Designing a nanobody against a TusE/DsrC/DsvC family sulfur relay protein

The target is a TusE/DsrC/DsvC family sulfur relay protein from Peptococcaceae.

Target sequence: MSRFNILGSQIRRHYLYLGAICVEDEKIWQEMTECILTKEGIDPITPRHREIMAFLRQYYLERQRSPSVREICAQTNSTSGDFFALFSDWPHTLFVINSIVSQVLGIPFWHTEQD

Starting nanobody, numbered sequentially: QVQLQQSGGGLVQAGGSLRLSCAASGRTDDITIMGWFRQAPGKEREFVGGIFLDGNRPTYADSVRGRFTISRDDAKATVYLQMNSLKPEDTAVYYCATLYVDDDDSILYQQFIWGQGTQVTVSS

Predicted complex (target, then binder):
């Protein structure tokens, strides 16, 4: 309980309420993704992190879905190992990315992690 | 679909060695990572180590670094866990795992595929 980030929790709840505007508004997208990355322990947030986040946003705007790991790597010139290392390495990387993607979709019934 | 078949395991004295194998079959072209988790009685499943298939970069949990080594045989789609200097604390069911990624699936739908598990028991 003491490990729970109260500010991050308030920001997360705020962005869930906004729904699709979290992707459509570039400033909100940047604020949301950087908040989530910081909450997950990514420090510092580098230009490479921002490049990947920008790709996720554009992909969703164009395709109305999230990309696969292969698509991310191909379009950002990354190996899968480099991509995973950027976000706290496997197995944590997918939790980081899924936190961002789930906020973007804002829909409770989309494949949320249930443990 | 991908299936993982594990082999190896068993009983060994502290300080001993074991080698575990995990062979992937089915749609192995979609595999990004293969690796290992373990679960001791009454504890949560924990990461042991893994290796990315588009490079030769292993990663390990701190508790096994320097004692365990992951290697691969790409021709056989097989990953090995060489466990040296085993301690009673390494006693657990070991699970091979991979991240299955279909080209058509978004990152949100990626799932772990698990092997059947194998018991490793390290006696003092």
């Amino acid at each position: 309980m003491s490990r729970f980030n109260i500010l991050g929790s308030q920001i997360r709840r705020h962005y869930l309420y906004l729904g699709a505007i979290c992707v459509e508004d570039e400033k909100i997208w940047q604020e949301m993704t950087e908040c989530i990355l910081t909450k997950e322990g990514i420090d510092p947030i580098t230009p490479r992190h921002r490049e990947i986040m920008a790709f996720l946003r554009q992909y969703y705007l164009e395709r109305q879905r999230s990309p696969s790991v292969r698509e991310i790597c191909a379009q950002t010139n990354s190996t899968s190992g480099d991509f995973f290392a950027l976000f706290s390495d496997w197995p944590h990387t997918l939790f980081v990315i899924n936190s961002i993607v789930s906020q973007v979709l804002g829909i409770p019934f989309w494949h949320t992690e249930q443990d | 679909q991908v299936q993982l078949q594990q082999s190896g395991g068993g009983l060994v004295q502290a300080g001993g060695s074991l080698r575990l194998s995990c062979a992937a079959s089915g749609r192995t072209d979609d595999i990004t990572i293969m690796g290992w988790f373990r679960q001791a009685p009454g504890k949560e499943r924990e990461f042991v180590g893994g290796i990315f298939l588009d490079g030769n970069r292993p990663t390990y949990a701190d508790s096994v670094r320097g004692r365990f080594t992951i290697s691969r045989d790409d021709a056989k789609a097989t990953v090995y866990l060489q466990m040296n200097s085993l301690k009673p604390e390494d006693t657990a069911v070991y699970y091979c795992a991979t991240l299955y990624v279909d080209d058509d699936d978004s990152i949100l739908y990626q799932q772990f595929i698990w092997g059947q598990g194998t018991q490793v028991t390290v006696s003092s």

Every structure and every effect on binding described here comes from computation, not experiment.

The first mutant is G35D/F112H. Binder G35, in CDR1, grazes target W90, and binder F112, in CDR3, rests against the same tryptophan. So, this mutant versus the starting sequence: it is predicted to bind more weakly. No reliable complex emerges. Polar groups may suit the face of W90 poorly, though we cannot tell which swap matters.

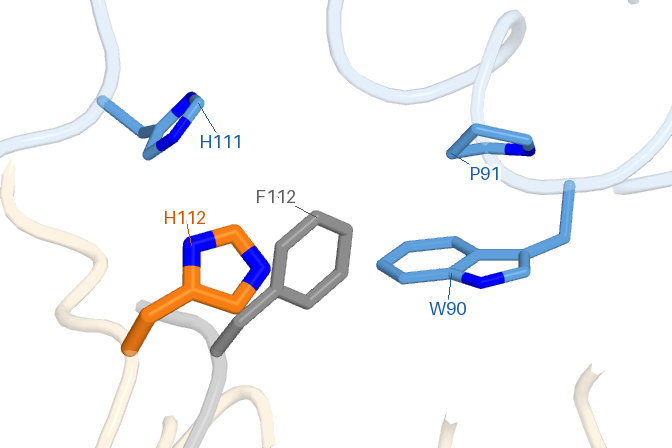
F112H near target W90, P91 and H111, with the old side chain gray, the new one orange and target residues blue. Throughout, dashed lines are the polar contacts of just the one model drawn; the discussion ignores those that don't recur across predictions.

F52Q/D54S changes CDR2, where F52 covers target S80, G81, F84 and W90, and D54 touches T79 and hydrogen-bonds to S80. In a word, the prediction is worse. The binder's placement becomes uncertain, plausibly because it gives up both an aromatic surface and a charged hydrogen-bond acceptor.

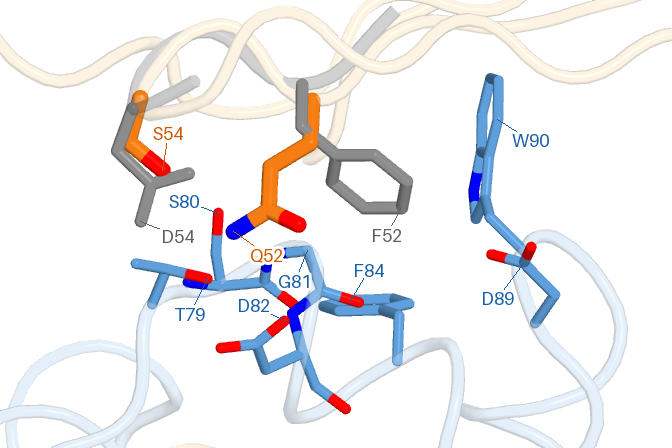
F52Q/D54S laid onto the parent's pose, near target S80, G81, F84 and W90.

D103S/S106F alters CDR3, where D103 forms a salt bridge with target R70 and S106 touches target S66. The predicted consequence is roughly preserved binding. S103 has no steady partner, F106 meets target I107, and the binder's own I107 loses its backbone hydrogen bond to target P67. Gains and losses may cancel, and the parent sequence, our best so far, stays unchanged.

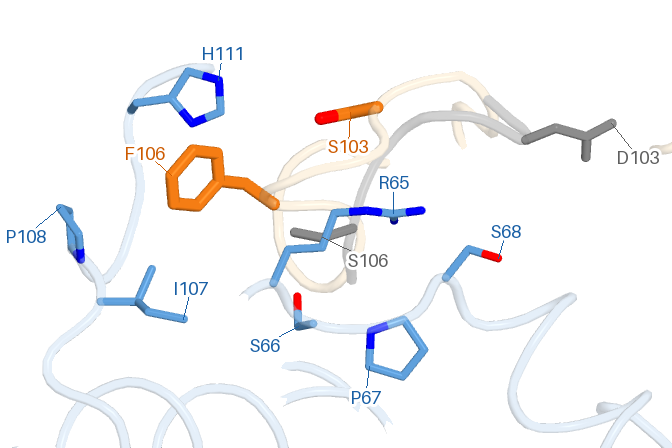
D103S/S106F near target R65, S66, P67 and I107.

Y109R/F112V replaces two CDR3 aromatics, which lie against target H111 and W90 respectively. Predicted binding deteriorates. The model finds no convincing arrangement, so contacts cannot tell us which swap is responsible.

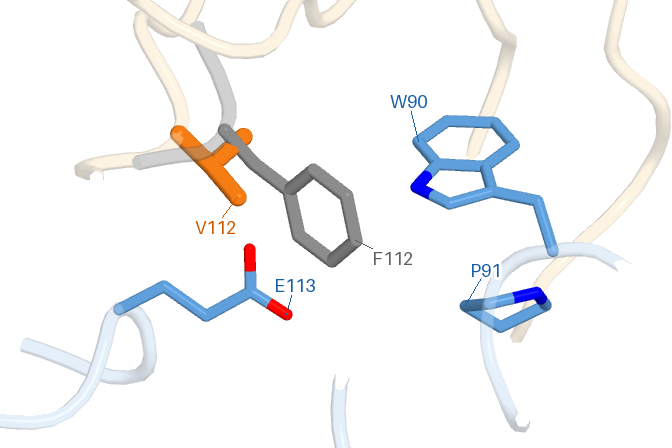
F112V near target W90, P91 and E113.

S106G/F112L removes the serine beside target S66 and puts leucine in place of the ring on target W90. The computed verdict is reduced binding. Again the complex is poorly defined, so keeping position 112 hydrophobic is not sufficient here.

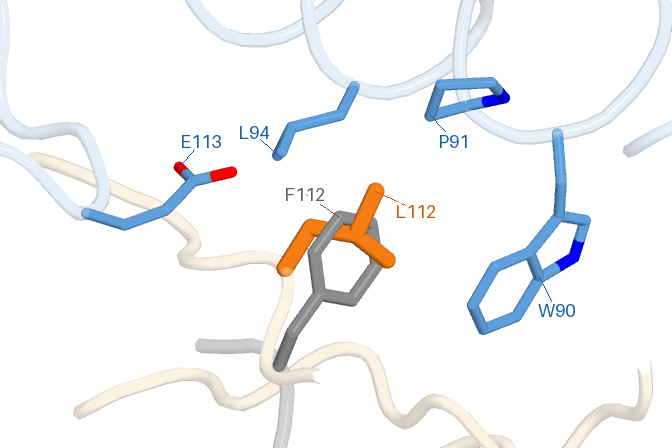
F112L near target W90, P91 and L94.

In I107G/F112I, the ring on target W90 goes along with a well-connected isoleucine: binder I107 packs against target V69, F83, L94 and I97 and makes the backbone bond to P67. Seemingly, the mutant's predicted affinity is much higher than the parent's. The binder shifts its pose. G107 only brushes target E71, while I112 settles against target I6 and W110. Framework residues F37 and R45 reach target I6 and L7, and binder Q110 meets target S68. Glycine's flexibility may let CDR3 rearrange, although neither swap is tested alone. This becomes the parent sequence.

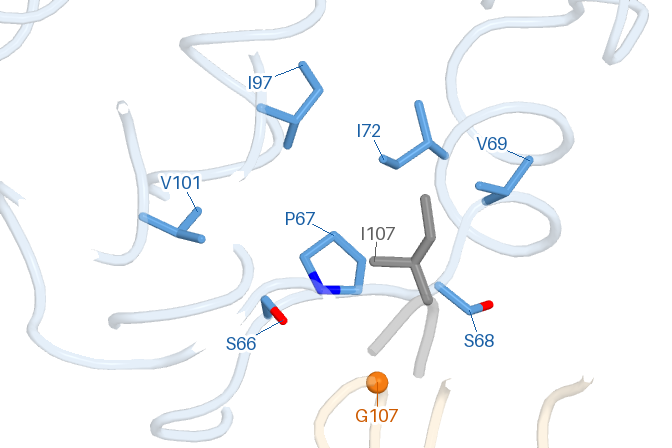
I107G near target P67, V69, I97 and V101.

Next is S106G/L108F. In the new pose, binder S106 lightly touches target R65, and L108 lies against target R65 and H111. Versus the parent, this mutant is predicted to bind far more weakly. G106 has no stable contact, F108 lies on target R65, P67 and S68, and binder I112 loses target I6. A second glycine could loosen the loop too much, or the ring could displace it.

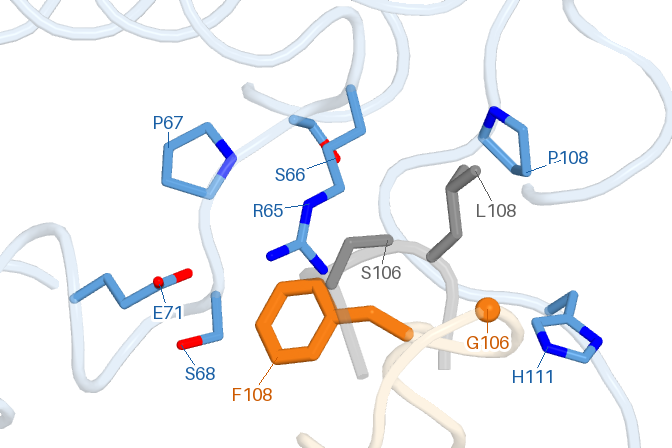
S106G/L108F near target R65, P67, S68 and H111.

L108E/Q110N changes the same leucine and a CDR3 glutamine that touches target S68 and W110 and hydrogen-bonds to the backbone of target V69, F109 and H111. One word sums up the prediction: better. E108 forms a salt bridge with target R70 and hydrogen bonds with S68 and R65, despite sitting near the like-charged E71. The shorter N110 keeps the glutamine's bonds and adds one to the backbone of target P67, while binder D104 pairs with target R65. Acidic groups probably suit this arginine-bearing stretch, but the swaps share the credit. Both join the parent sequence.

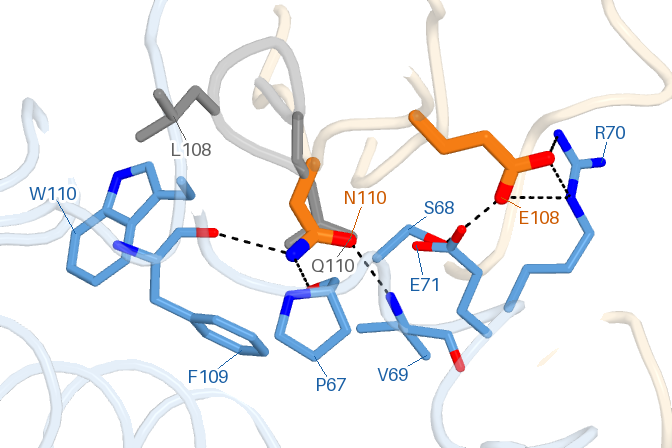
L108E/Q110N near target P67, S68, V69, R70 and F109.

V101E/Q111Y acts on CDR3, where V101 rests on target S68 and R70 and Q111 skims target H111, T112 and E113. The expected consequence is weakened binding. E101 hydrogen-bonds to the backbone of target R70 and Y111 contacts target H111, but the binder's D104 salt bridge and its L99 contact with target W90 disappear. The new contacts apparently cost more than they return.

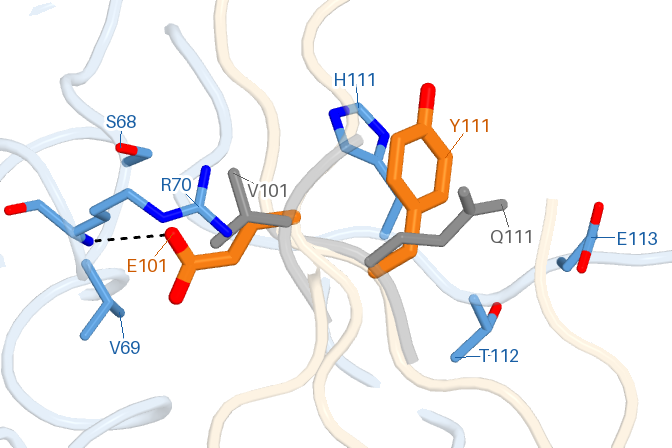
V101E/Q111Y near target S68, R70 and H111.

F52V/I112L shrinks the CDR2 ring covering target S80, G81, F84 and W90, and reshapes the residue that touches target W110 and pairs backbones with H111. Modelled binding deteriorates. L112 keeps its contacts and adds target I6 and T112, whereas V52 retains only F84 and binder D54 stops packing against S80. The smaller residue at 52 is the likelier cause.

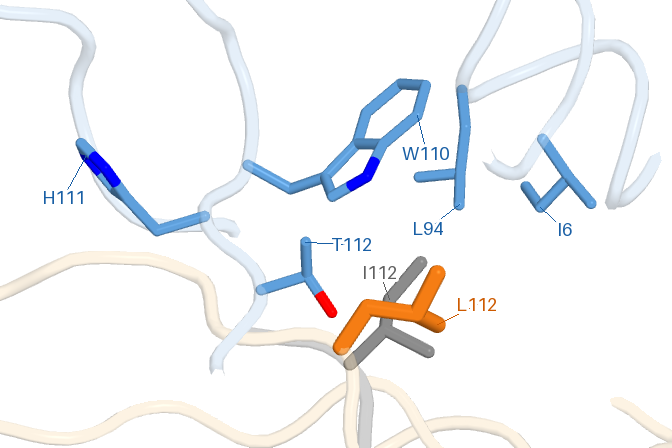
I112L near target I6, W110, H111 and T112.

D54T/N110Y replaces the aspartate bonded to target S80 and the asparagine bonded to the backbone of target P67, V69 and F109. The predicted verdict is sharply reduced binding. No dependable pose remains. Tyrosine may be too large for the asparagine's place, and threonine may not reproduce the aspartate's bonds.

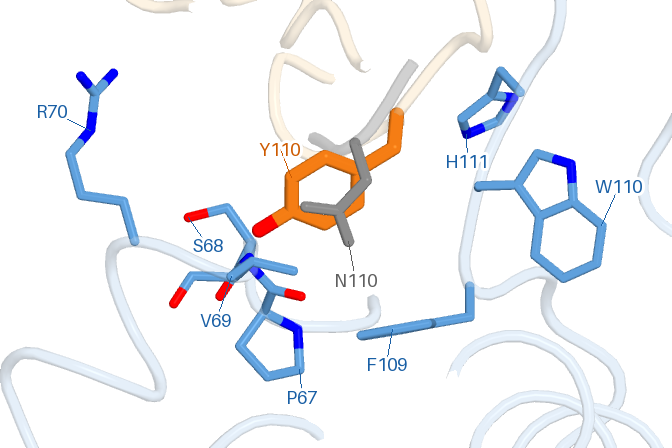
N110Y laid onto the parent's pose, near target P67, V69, F109 and W110.

R57L/I112V removes a CDR2 arginine that forms a salt bridge with target D89 and hydrogen-bonds to the backbone of G81, and trims the isoleucine on target W110. The mutant's computed affinity appears far lower than the parent's. The complex cannot be placed with confidence. Leucine can supply neither of the arginine's polar interactions, and valine offers less surface for packing.

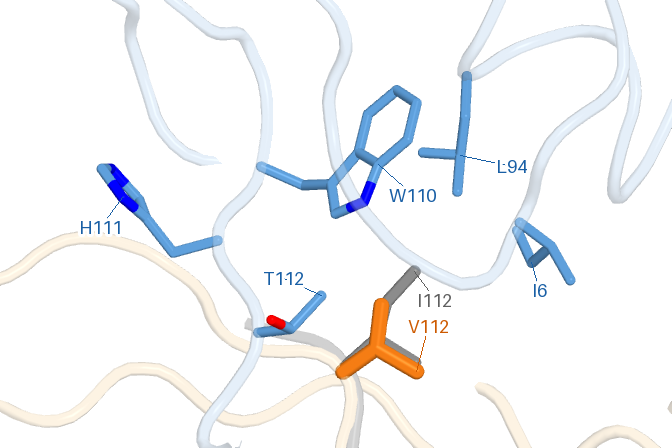
I112V laid onto the parent's pose, near target I6, W110 and H111.

I33L/R57M changes that arginine together with a CDR1 isoleucine lying on target F84 and W90. Set against the parent, it is expected to bind much more weakly. L33 keeps both aromatic partners, but M57 finds no lasting contact, and binder F52 and L99 lose target S80 and W90 respectively. This points toward the missing arginine.

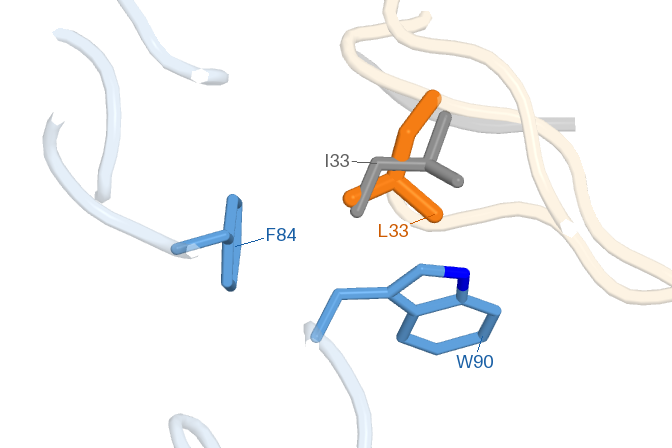
I33L near target F84 and W90.

F52V/G107R again shrinks the ring over target S80, G81, F84 and W90, and replaces the glycine grazing target R65. The short version of the prediction is much worse. V52 again holds only F84, and R107 has no steady partner. Binder Y109 gains target P108 and W110, but binder F37 loses target P91. Lost packing at 52 may be compounded by a positive charge near target R65.

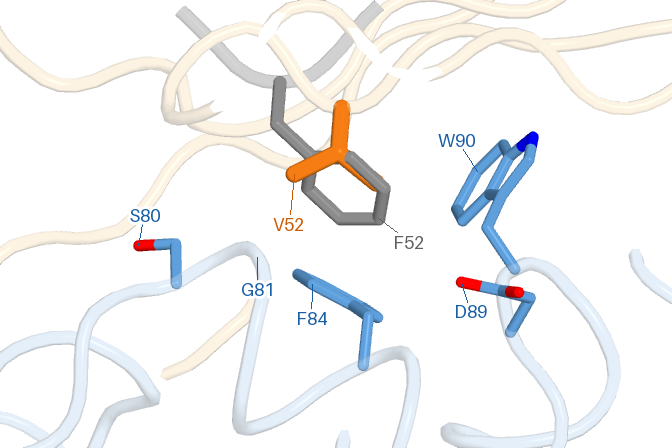
F52V near target S80, G81, F84 and W90.

L53W/I112L pairs a CDR2 position that has no regular target contact with the isoleucine on target W110 and H111. The predicted consequence is strengthened binding. L112 adds target I6, binder Q111 hydrogen-bonds to the backbone of target H111, and binder T32 and L99 gain target V69 and L94, though L99 leaves F84. Leucine's shape may fit better between I6 and W110. W53 also makes no steady contact, so the contacts do not explain any contribution from it. Both swaps enter the parent sequence.

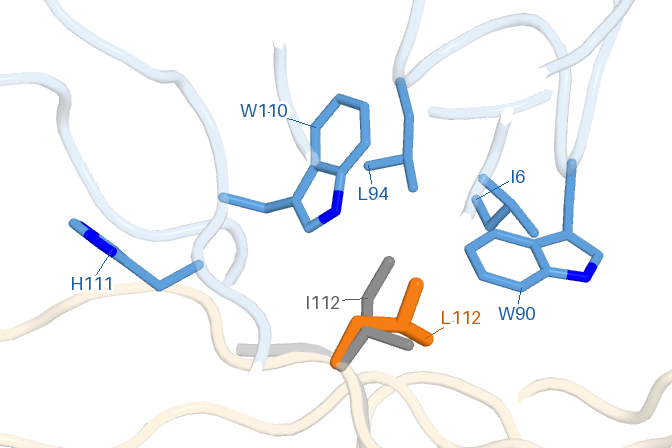
I112L near target I6, L94, W110 and H111.

I33V/N110V shortens the residue on target W90 and replaces the amide bonded to the backbone of target P67, V69 and F109. Predicted binding deteriorates greatly. The model settles on no clear pose. Valine has no side-chain hydrogen bonds to offer at 110, and weaker packing at 33 may also contribute.

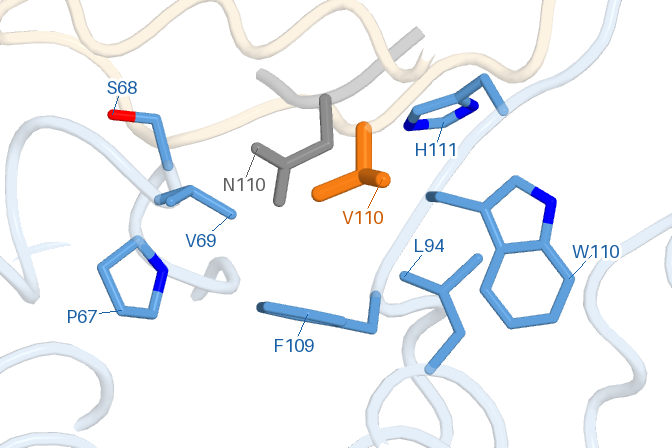
N110V laid onto the parent's pose, near target P67, V69 and F109.

N110T/L112R changes the same asparagine and the leucine against target I6 and W110. The modelled verdict is greatly reduced binding. T110 keeps the bonds to target V69 and H111 but loses those to P67 and F109. R112 trades its hydrophobic contacts for a salt bridge with target D115, and framework F37 and R45 lose target I6 and L7. That salt bridge seems poor compensation.

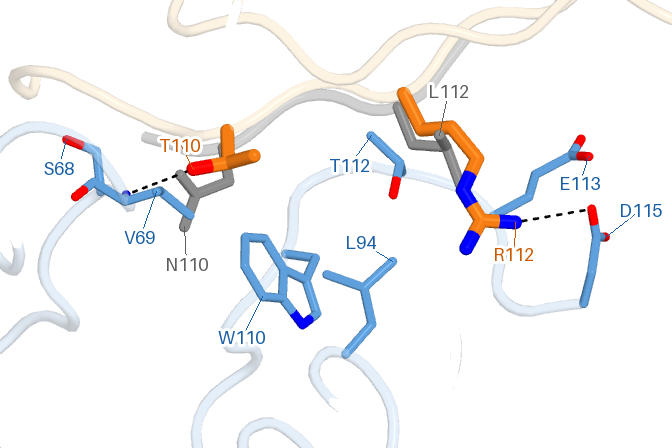
N110T/L112R near target V69, W110 and D115.

R57A/N110M removes the arginine holding target G81 and D89 and the amide holding the backbone of target P67, V69 and F109. Its predicted affinity looks far lower than the parent's. No trustworthy complex results, as one might expect when polar anchors in both CDR2 and CDR3 become nonpolar.

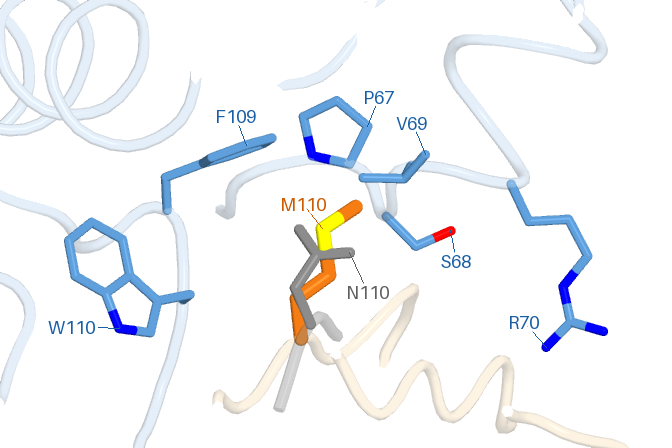
N110M laid onto the parent's pose, near target P67, V69 and F109.

S106I/E108N replaces the serine touching target R65 and the glutamate bonded to target R65, S68 and R70. Compared with the parent, it is predicted to bind far more weakly. The pose shifts: I106 still touches R65, but N108 merely grazes target N98, and binder R45 and L99 lose target L7 and W90. Without its charge, position 108 probably no longer holds the loop beside R70.

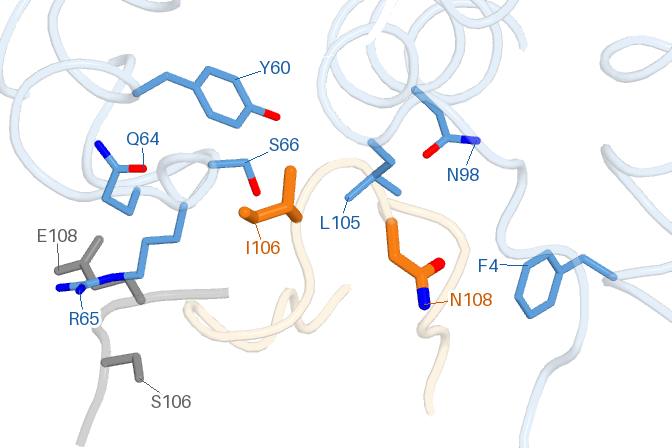
S106I/E108N with the old binder laid onto the new pose, near target R65, S66 and N98.

The best design overall is therefore L53W/I107G/L108E/Q110N/F112L. It has a confidently modelled interface and is predicted to bind far better than the start.

Final sequence: QVQLQQSGGGLVQAGGSLRLSCAASGRTDDITIMGWFRQAPGKEREFVGGIFWDGNRPTYADSVRGRFTISRDDAKATVYLQMNSLKPEDTAVYYCATLYVDDDDSGEYNQLIWGQGTQVTVSS

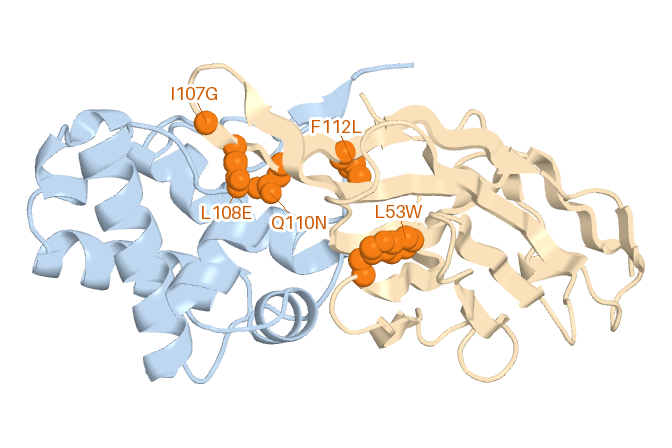
The final complex, with the target pale blue, the binder pale orange and side chains that differ from the start as orange spheres.

What does this target want? Because the swaps come in pairs, preferences at single positions remain inferences. Around target F84, W90 and P91, the predictions favor hydrophobic cover from binder I33, F37, F47, F52 and L99, with a large ring at 52. Beside this patch, they favor aspartate at 54 for target S80 and arginine at 57 for target G81 and D89.

In CDR3, they favor glycine at 107, acidic residues at 104 and 108 facing target R65 and R70, and a compact amide at 110 to bond with the target backbone. Position 112 does best as leucine or isoleucine against target I6 and W110, with the binder's framework covering target I6 and L7.

The predictions argue against shrinking 52, removing the charge at 57 or 108, replacing the amide at 110, and putting arginine at 107 or 112. They also warn against trading established packing for an isolated new hydrogen bond or salt bridge.